Q: The target is bacterial thioredoxin 1: MEEWKPDQLKQSLDNGDKVFLKLWKRGCGICKLSNSATDRMEKNNTHGLTFAKINVDDHPEMLDLAGTGSLPLFFVFADKEKKGMYTGFKGLEKLQEFVDESLS

The starting minibinder is: SEEMFSGYSEETRRMFRRLMRILRRKLKARIKEEGIKSRSEAIEAFGDIVEEELDEESGADRDKAEEIFLENFAAFMEMVAEVWNS

A model of the two together, with the target as the first chain:
Amino acid sequence: MEEWKPDQLKQSLDNGDKVFLKLWKRGCGICKLSNSATDRMEKNNTHGLTFAKINVDDHPEMLDLAGTGSLPLFFVFADKEKKGMYTGFKGLEKLQEFVDESLS
Amino acid sequence: SEEMFSGYSEETRRMFRRLMRILRRKLKARIKEEGIKSRSEAIEAFGDIVEEELDEESGADRDKAEEIFLENFAAFMEMVAEVWNS
Repeated sequence: MEEWKPDQLKQSLDNGDKVFLKLWKRGCGICKLSNSATDRMEKNNTHGLTFAKINVDDHPEMLDLAGTGSLPLFFVFADKEKKGMYTGFKGLEKLQEFVDESLS
Repeated sequence: SEEMFSGYSEETRRMFRRLMRILRRKLKARIKEEGIKSRSEAIEAFGDIVEEELDEESGADRDKAEEIFLENFAAFMEMVAEVWNS
């Protein structure tokens, strides 16, 4: 999945894209454990989402989207709105369920 | 149990057991060598170990190891907890 800056997220939402966003940081073990899962979700892409990640070390303002600093954080955006937020990683199936529910 | 692995071939079950054994051994060694003092640091080290182990494989072998890891994520995280608490 592509690494973005915050301006790229704004542009994608303005274009009407549905976005799956991962927030991560360097030295985050759980973030690393999620990589294979999010790559597979992007390949299978059941909802036509644009997949992106933003590094919060470089862009700490991105944490304003969440009420927590625990990483990774996952968001689904549609219709220029945040549809859901998911904290941490508990396996591929749980993360896919979050996406499905956010867009249902 | 055998019900948990009912869809796995014998070869795949051997790969799962080998992967679990390798990851457990490397985690134990990493905790000791680096003087890891918290569960959070142990989970971080485990993330590095998994990435390293997957990067040592290529093609179909990497795809199979990754599939085993994803399908059994809870079991691997339970192993991490066991190692940390031992």

A: All structures and binding outcomes here are computed predictions, not measurements.

Q: Where does the binder's Phe69→Ser variant stand relative to its parent, the starting design?

A: Far behind in predicted binding. Phe69, on binder helix 4, rests against target Leu33, and with serine no reliable complex emerges. A small polar side chain probably cannot replace the ring's hydrophobic cover.

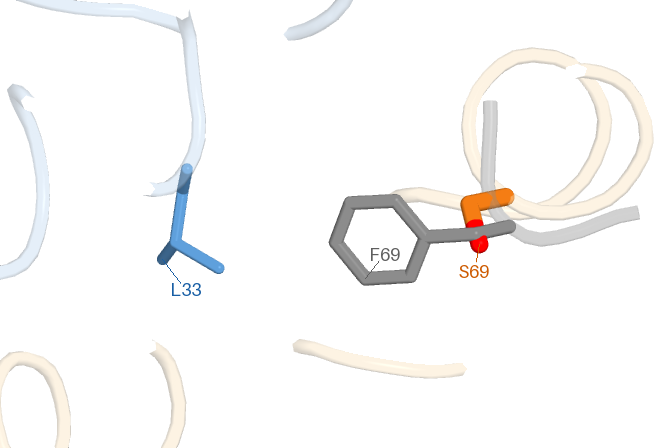
Phe69→Ser overlaid on the parent's pose near target Leu33, with the old side chain gray, the new one orange and target residues blue. Throughout, dashed lines are the polar contacts of just the one model drawn; a bond that most other predictions lack is treated as absent in the text.

Q: Weaker or stronger: the binder with Phe73→Asn?

A: Much weaker, as modelled. Phe73, also on helix 4, lies against target Leu33, Phe89, Lys90 and Gly91. The asparagine variant cannot be placed with confidence, suggesting that this patch needs a broad, largely nonpolar partner.

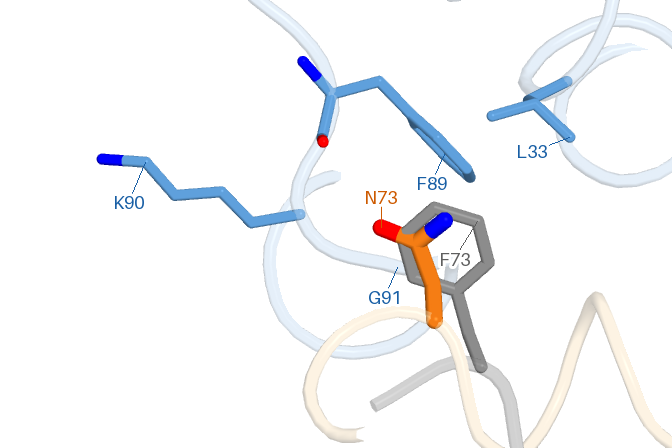
Phe73→Asn beside target Leu33, Phe89, Lys90 and Gly91.

Q: Is the Leu70→Glu variant going to bind worse?

A: Yes, it is predicted to. Leu70, on helix 4, touches target Ser36, Ala37 and Arg40. Glutamate hydrogen-bonds to Ser36 and the Ala37 backbone but leaves Arg40, while binder Glu66 loses its hydrogen bond to Ser36. The new bonds may not repay the cost of partly burying a charge.

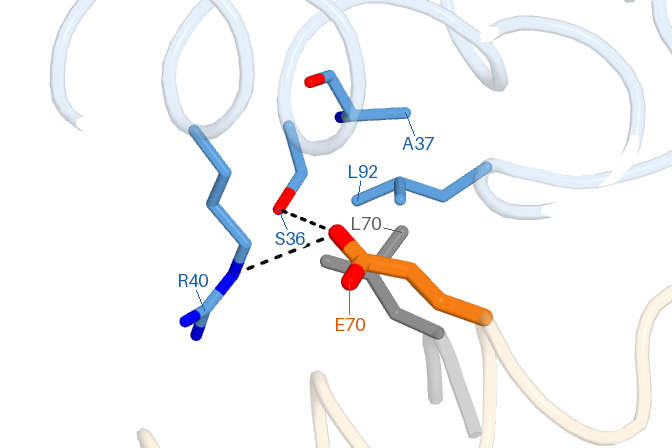
Leu70→Glu with target Ser36, Ala37, Arg40 and Leu92.

Q: How does Ile43→Val compare with the parent?

A: About level in computed binding, so isoleucine stays. This helix 3 residue contacts target Ile30; valine keeps that contact and also meets Gly29. Either branched hydrophobic side chain seems adequate.

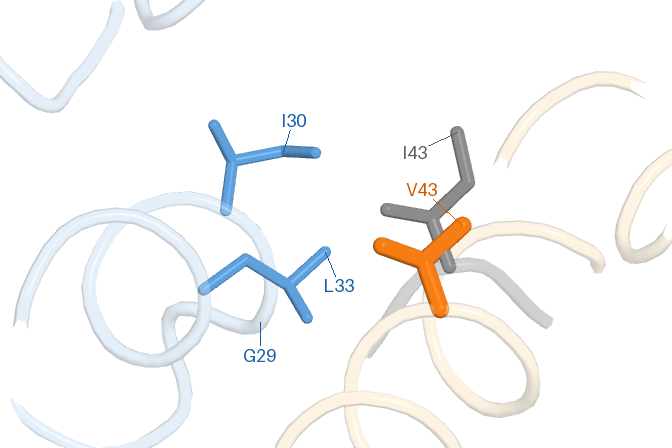
Ile43→Val near target Gly29, Ile30 and Leu33.

Q: Weaker or stronger with Leu70→Pro?

A: Weaker, by prediction. Proline still touches target Ser36 and Ala37, exchanging Arg40 for Leu92. Binder Glu67 and Glu71 pick up interactions with target Arg40, but binder Glu66 comes away from Ser36. Proline lacks a backbone amide hydrogen and may distort helix 4.

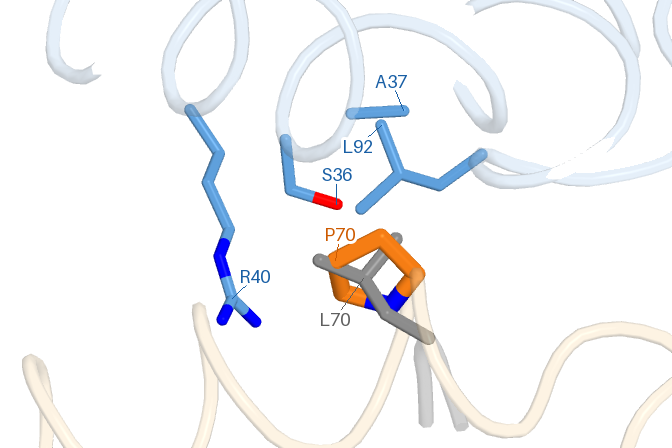
Leu70→Pro with target Ser36, Ala37, Arg40 and Leu92.

Q: Does Ile43→Phe make binding worse?

A: Yes, worse binding is expected. Phenylalanine meets target Ile30 just as isoleucine does, so the contacts don't explain the drop. The ring may be an awkward fit where smaller, branched side chains work.

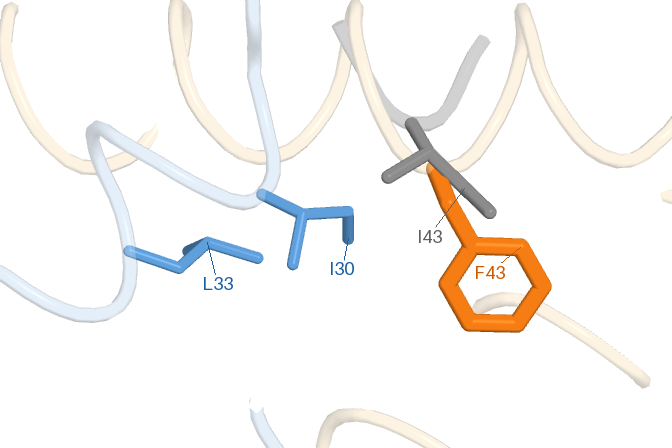
Ile43→Phe beside target Ile30 and Leu33.

Q: Where does Phe73→Tyr stand against the parent?

A: Ahead in predicted binding, and it becomes the parent. Tyrosine preserves the ring's contacts with target Leu33, Phe89, Lys90 and Gly91, and adds a hydrogen bond to the Phe89 backbone. Gaining a polar interaction without sacrificing aromatic packing plausibly accounts for the improvement.

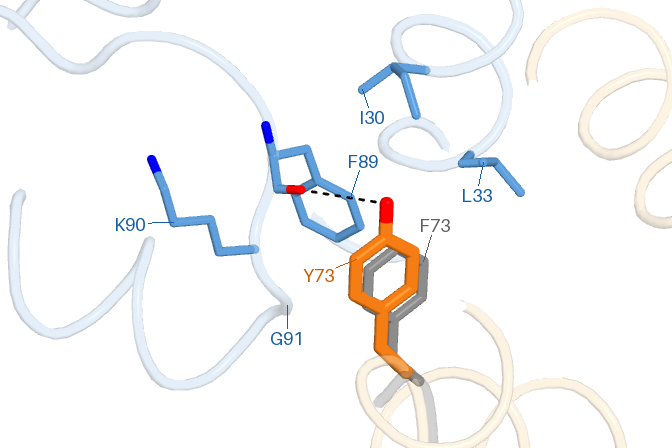
Phe73→Tyr among target Ile30, Leu33, Phe89, Lys90 and Gly91.

Q: Is the binder weaker or stronger with Glu51→Phe?

A: Weaker, as computed. In this parent, Glu51 on helix 3 forms a salt bridge with target Lys32, whereas phenylalanine finds no lasting contact. The mutation apparently gives up a charge pair for nothing in return.

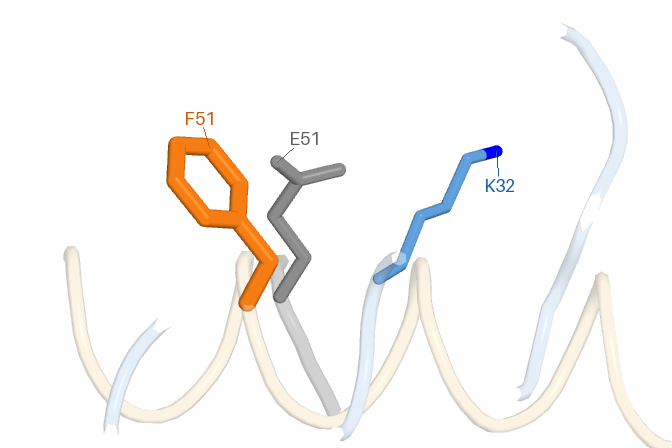
Glu51→Phe near target Lys32.

Q: Is Leu70→Tyr going to bind worse?

A: Yes, far worse in the prediction. Leu70 now sits against target Ser36, Ala37 and Leu92, and tyrosine leaves the binder without a dependable docking position. Its ring is probably too big for that space.

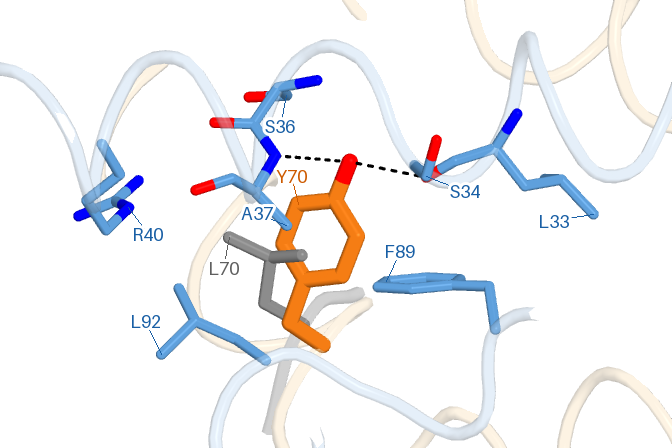
Leu70→Tyr amid target Leu33, Ser36, Ala37, Arg40, Phe89 and Leu92.

Q: Where does Leu70→Val fall relative to the parent?

A: Ahead in modelled binding, so it is carried forward with Tyr73. Valine touches the same target residues: Ser36, Ala37 and Leu92. Elsewhere, binder Glu44 gains contact with target Cys28 and a hydrogen bond to the Gly29 backbone, and binder Glu71 pairs with target Arg40, though binder Glu66 loses its packing against Ser36. A smaller hydrophobic side chain may let the surrounding interface settle better.

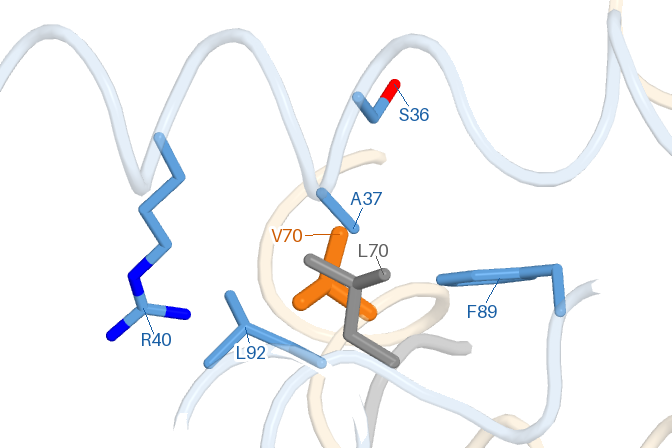
Leu70→Val with target Ser36, Ala37, Arg40, Phe89 and Leu92.

Q: Weaker or stronger: the binder with Glu67→Asp?

A: Neither, by prediction, and the parent stays. Glu67, on helix 4, only grazes target Arg40, while aspartate forms a salt bridge with it. Binder Val70 also reaches Arg40, and binder Glu44 leaves target Cys28. Competition from water may limit what the new charge pair is worth.

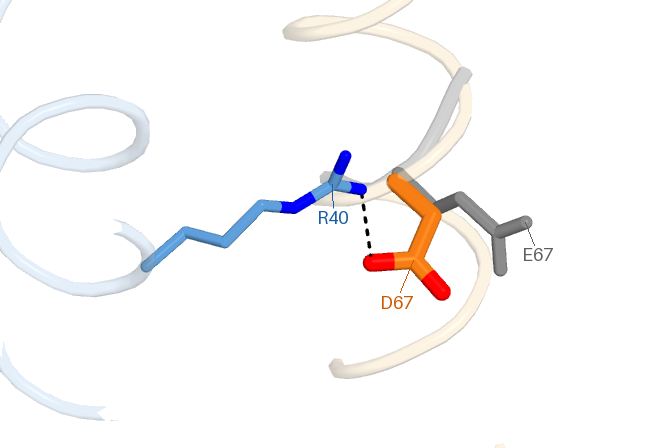
Glu67→Asp beside target Arg40.

Q: Does the Asp48→Phe variant bind worse?

A: No, it is predicted to bind better, and becomes the parent. Asp48, on helix 3, has a salt bridge to target Lys32; phenylalanine instead lies across Gly27, Cys28, Gly29 and Lys32. Glycines leave the backbone accessible, which likely suits a flat ring. Binder Glu44 trades its contact with target Cys28 for packing and a backbone hydrogen bond at Ile30, and binder Glu51 now rests against Lys32.

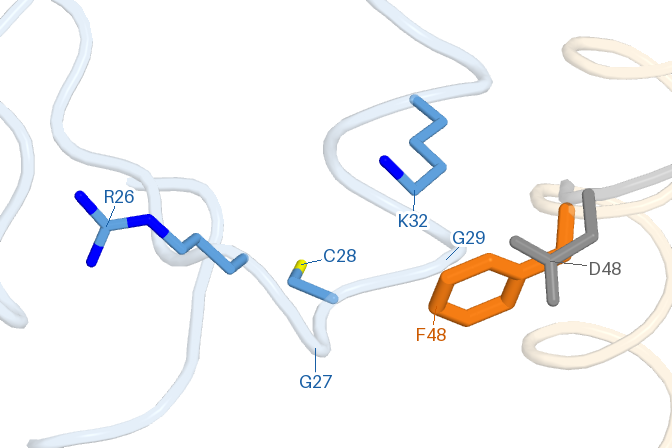
Asp48→Phe with target Arg26, Gly27, Cys28, Gly29 and Lys32.

Q: Where does the Glu34→Leu trial leave the binder?

A: Level with the parent in expected binding, and the mutation is not kept. Neither side chain at this helix 2 position consistently reaches the target, which probably explains the indifference, although binder Val70 loses touch with target Ala37.

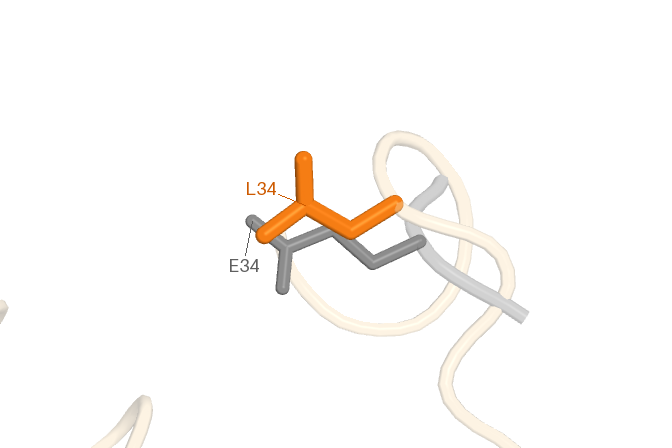
Glu34→Leu, with no target residue near enough to draw.

Q: Weaker or stronger with Tyr73→Trp?

A: Much weaker, as modelled. In this parent Tyr73 lies against target Phe89, Lys90 and Gly91, and tryptophan yields no trustworthy bound arrangement. Being aromatic is apparently not enough: the larger ring system probably overfills the site.

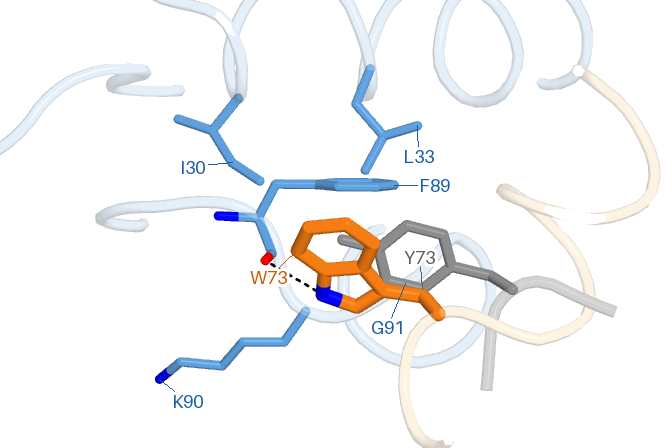
Tyr73→Trp among target Ile30, Leu33, Phe89, Lys90 and Gly91.

Q: Is the Glu66→His variant going to bind worse?

A: Yes, predicted binding is far worse. Both side chains at this helix 4 position touch and hydrogen-bond to target Ser36. Binder Val70 loses target Ala37, but that also happens harmlessly with Glu34→Leu, so the contacts don't account for so large a fall.

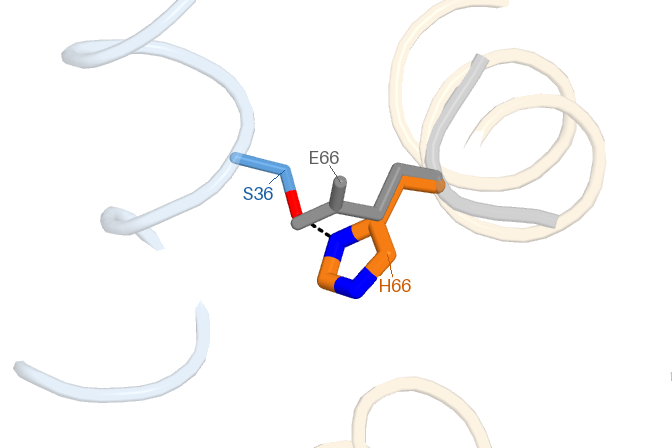
Glu66→His beside target Ser36.

Q: Where does Phe48→Tyr stand relative to the parent?

A: Behind in computed binding, so phenylalanine stays. Tyrosine keeps contact with target Gly27, Gly29 and Lys32 and hydrogen-bonds to the Gly27 backbone, but loses Cys28. Accommodating the hydroxyl may shift the ring out of its better packing position.

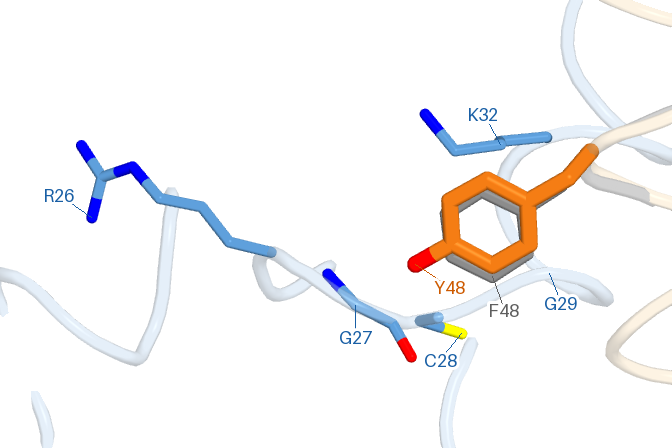
Phe48→Tyr with target Arg26, Gly27, Cys28, Gly29 and Lys32.

Q: Which design is best overall?

A: The one carrying Asp48→Phe/Leu70→Val/Phe73→Tyr, which has a confidently modelled interface and is predicted to bind far better than the start.

Its sequence is: SEEMFSGYSEETRRMFRRLMRILRRKLKARIKEEGIKSRSEAIEAFGFIVEEELDEESGADRDKAEEIFVENYAAFMEMVAEVWNS

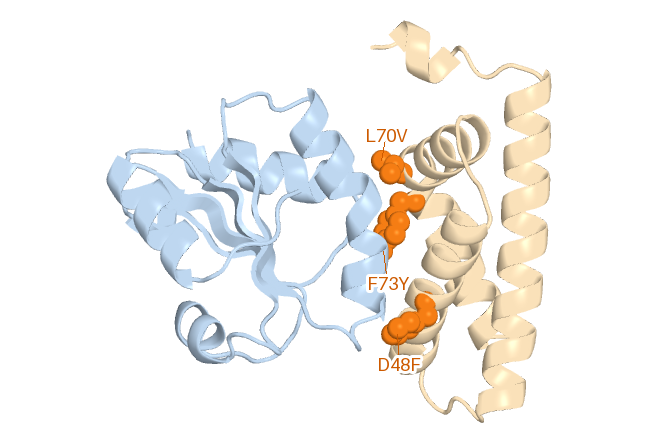
The whole final complex, with the target pale blue, the binder pale orange and the side chains that differ from the start as orange spheres.

Q: What does this target want from a binder?

A: The predictions favor closely sized hydrophobic side chains on binder helices 3 and 4. Phe46, Val50 and Phe69 cover target Leu33, and isoleucine or valine at 43 meets target Ile30. Phenylalanine is preferred at 48, over the target's Gly27 to Gly29 stretch, and compact valine at 70, against target Ser36, Ala37 and Leu92. Tyrosine does best at 73, along target Phe89 to Gly91, although its hydrogen bond is absent from the final model.

Around that core, the favored design has polar partners: binder Glu44 for the backbone of target Gly29 and Ile30, Glu51 for target Lys32, Glu66 for target Ser36 and Glu71 for target Arg40.

The predictions disfavor small polar replacements at binder positions 69 and 73, and extra bulk such as phenylalanine at 43, tyrosine at 70 or tryptophan at 73. They also go against glutamate or proline at 70, tyrosine at 48, phenylalanine at 51 and histidine at 66. An added hydrogen bond or salt bridge does not reliably improve predicted binding, so the fit of the hydrophobic core appears to come first.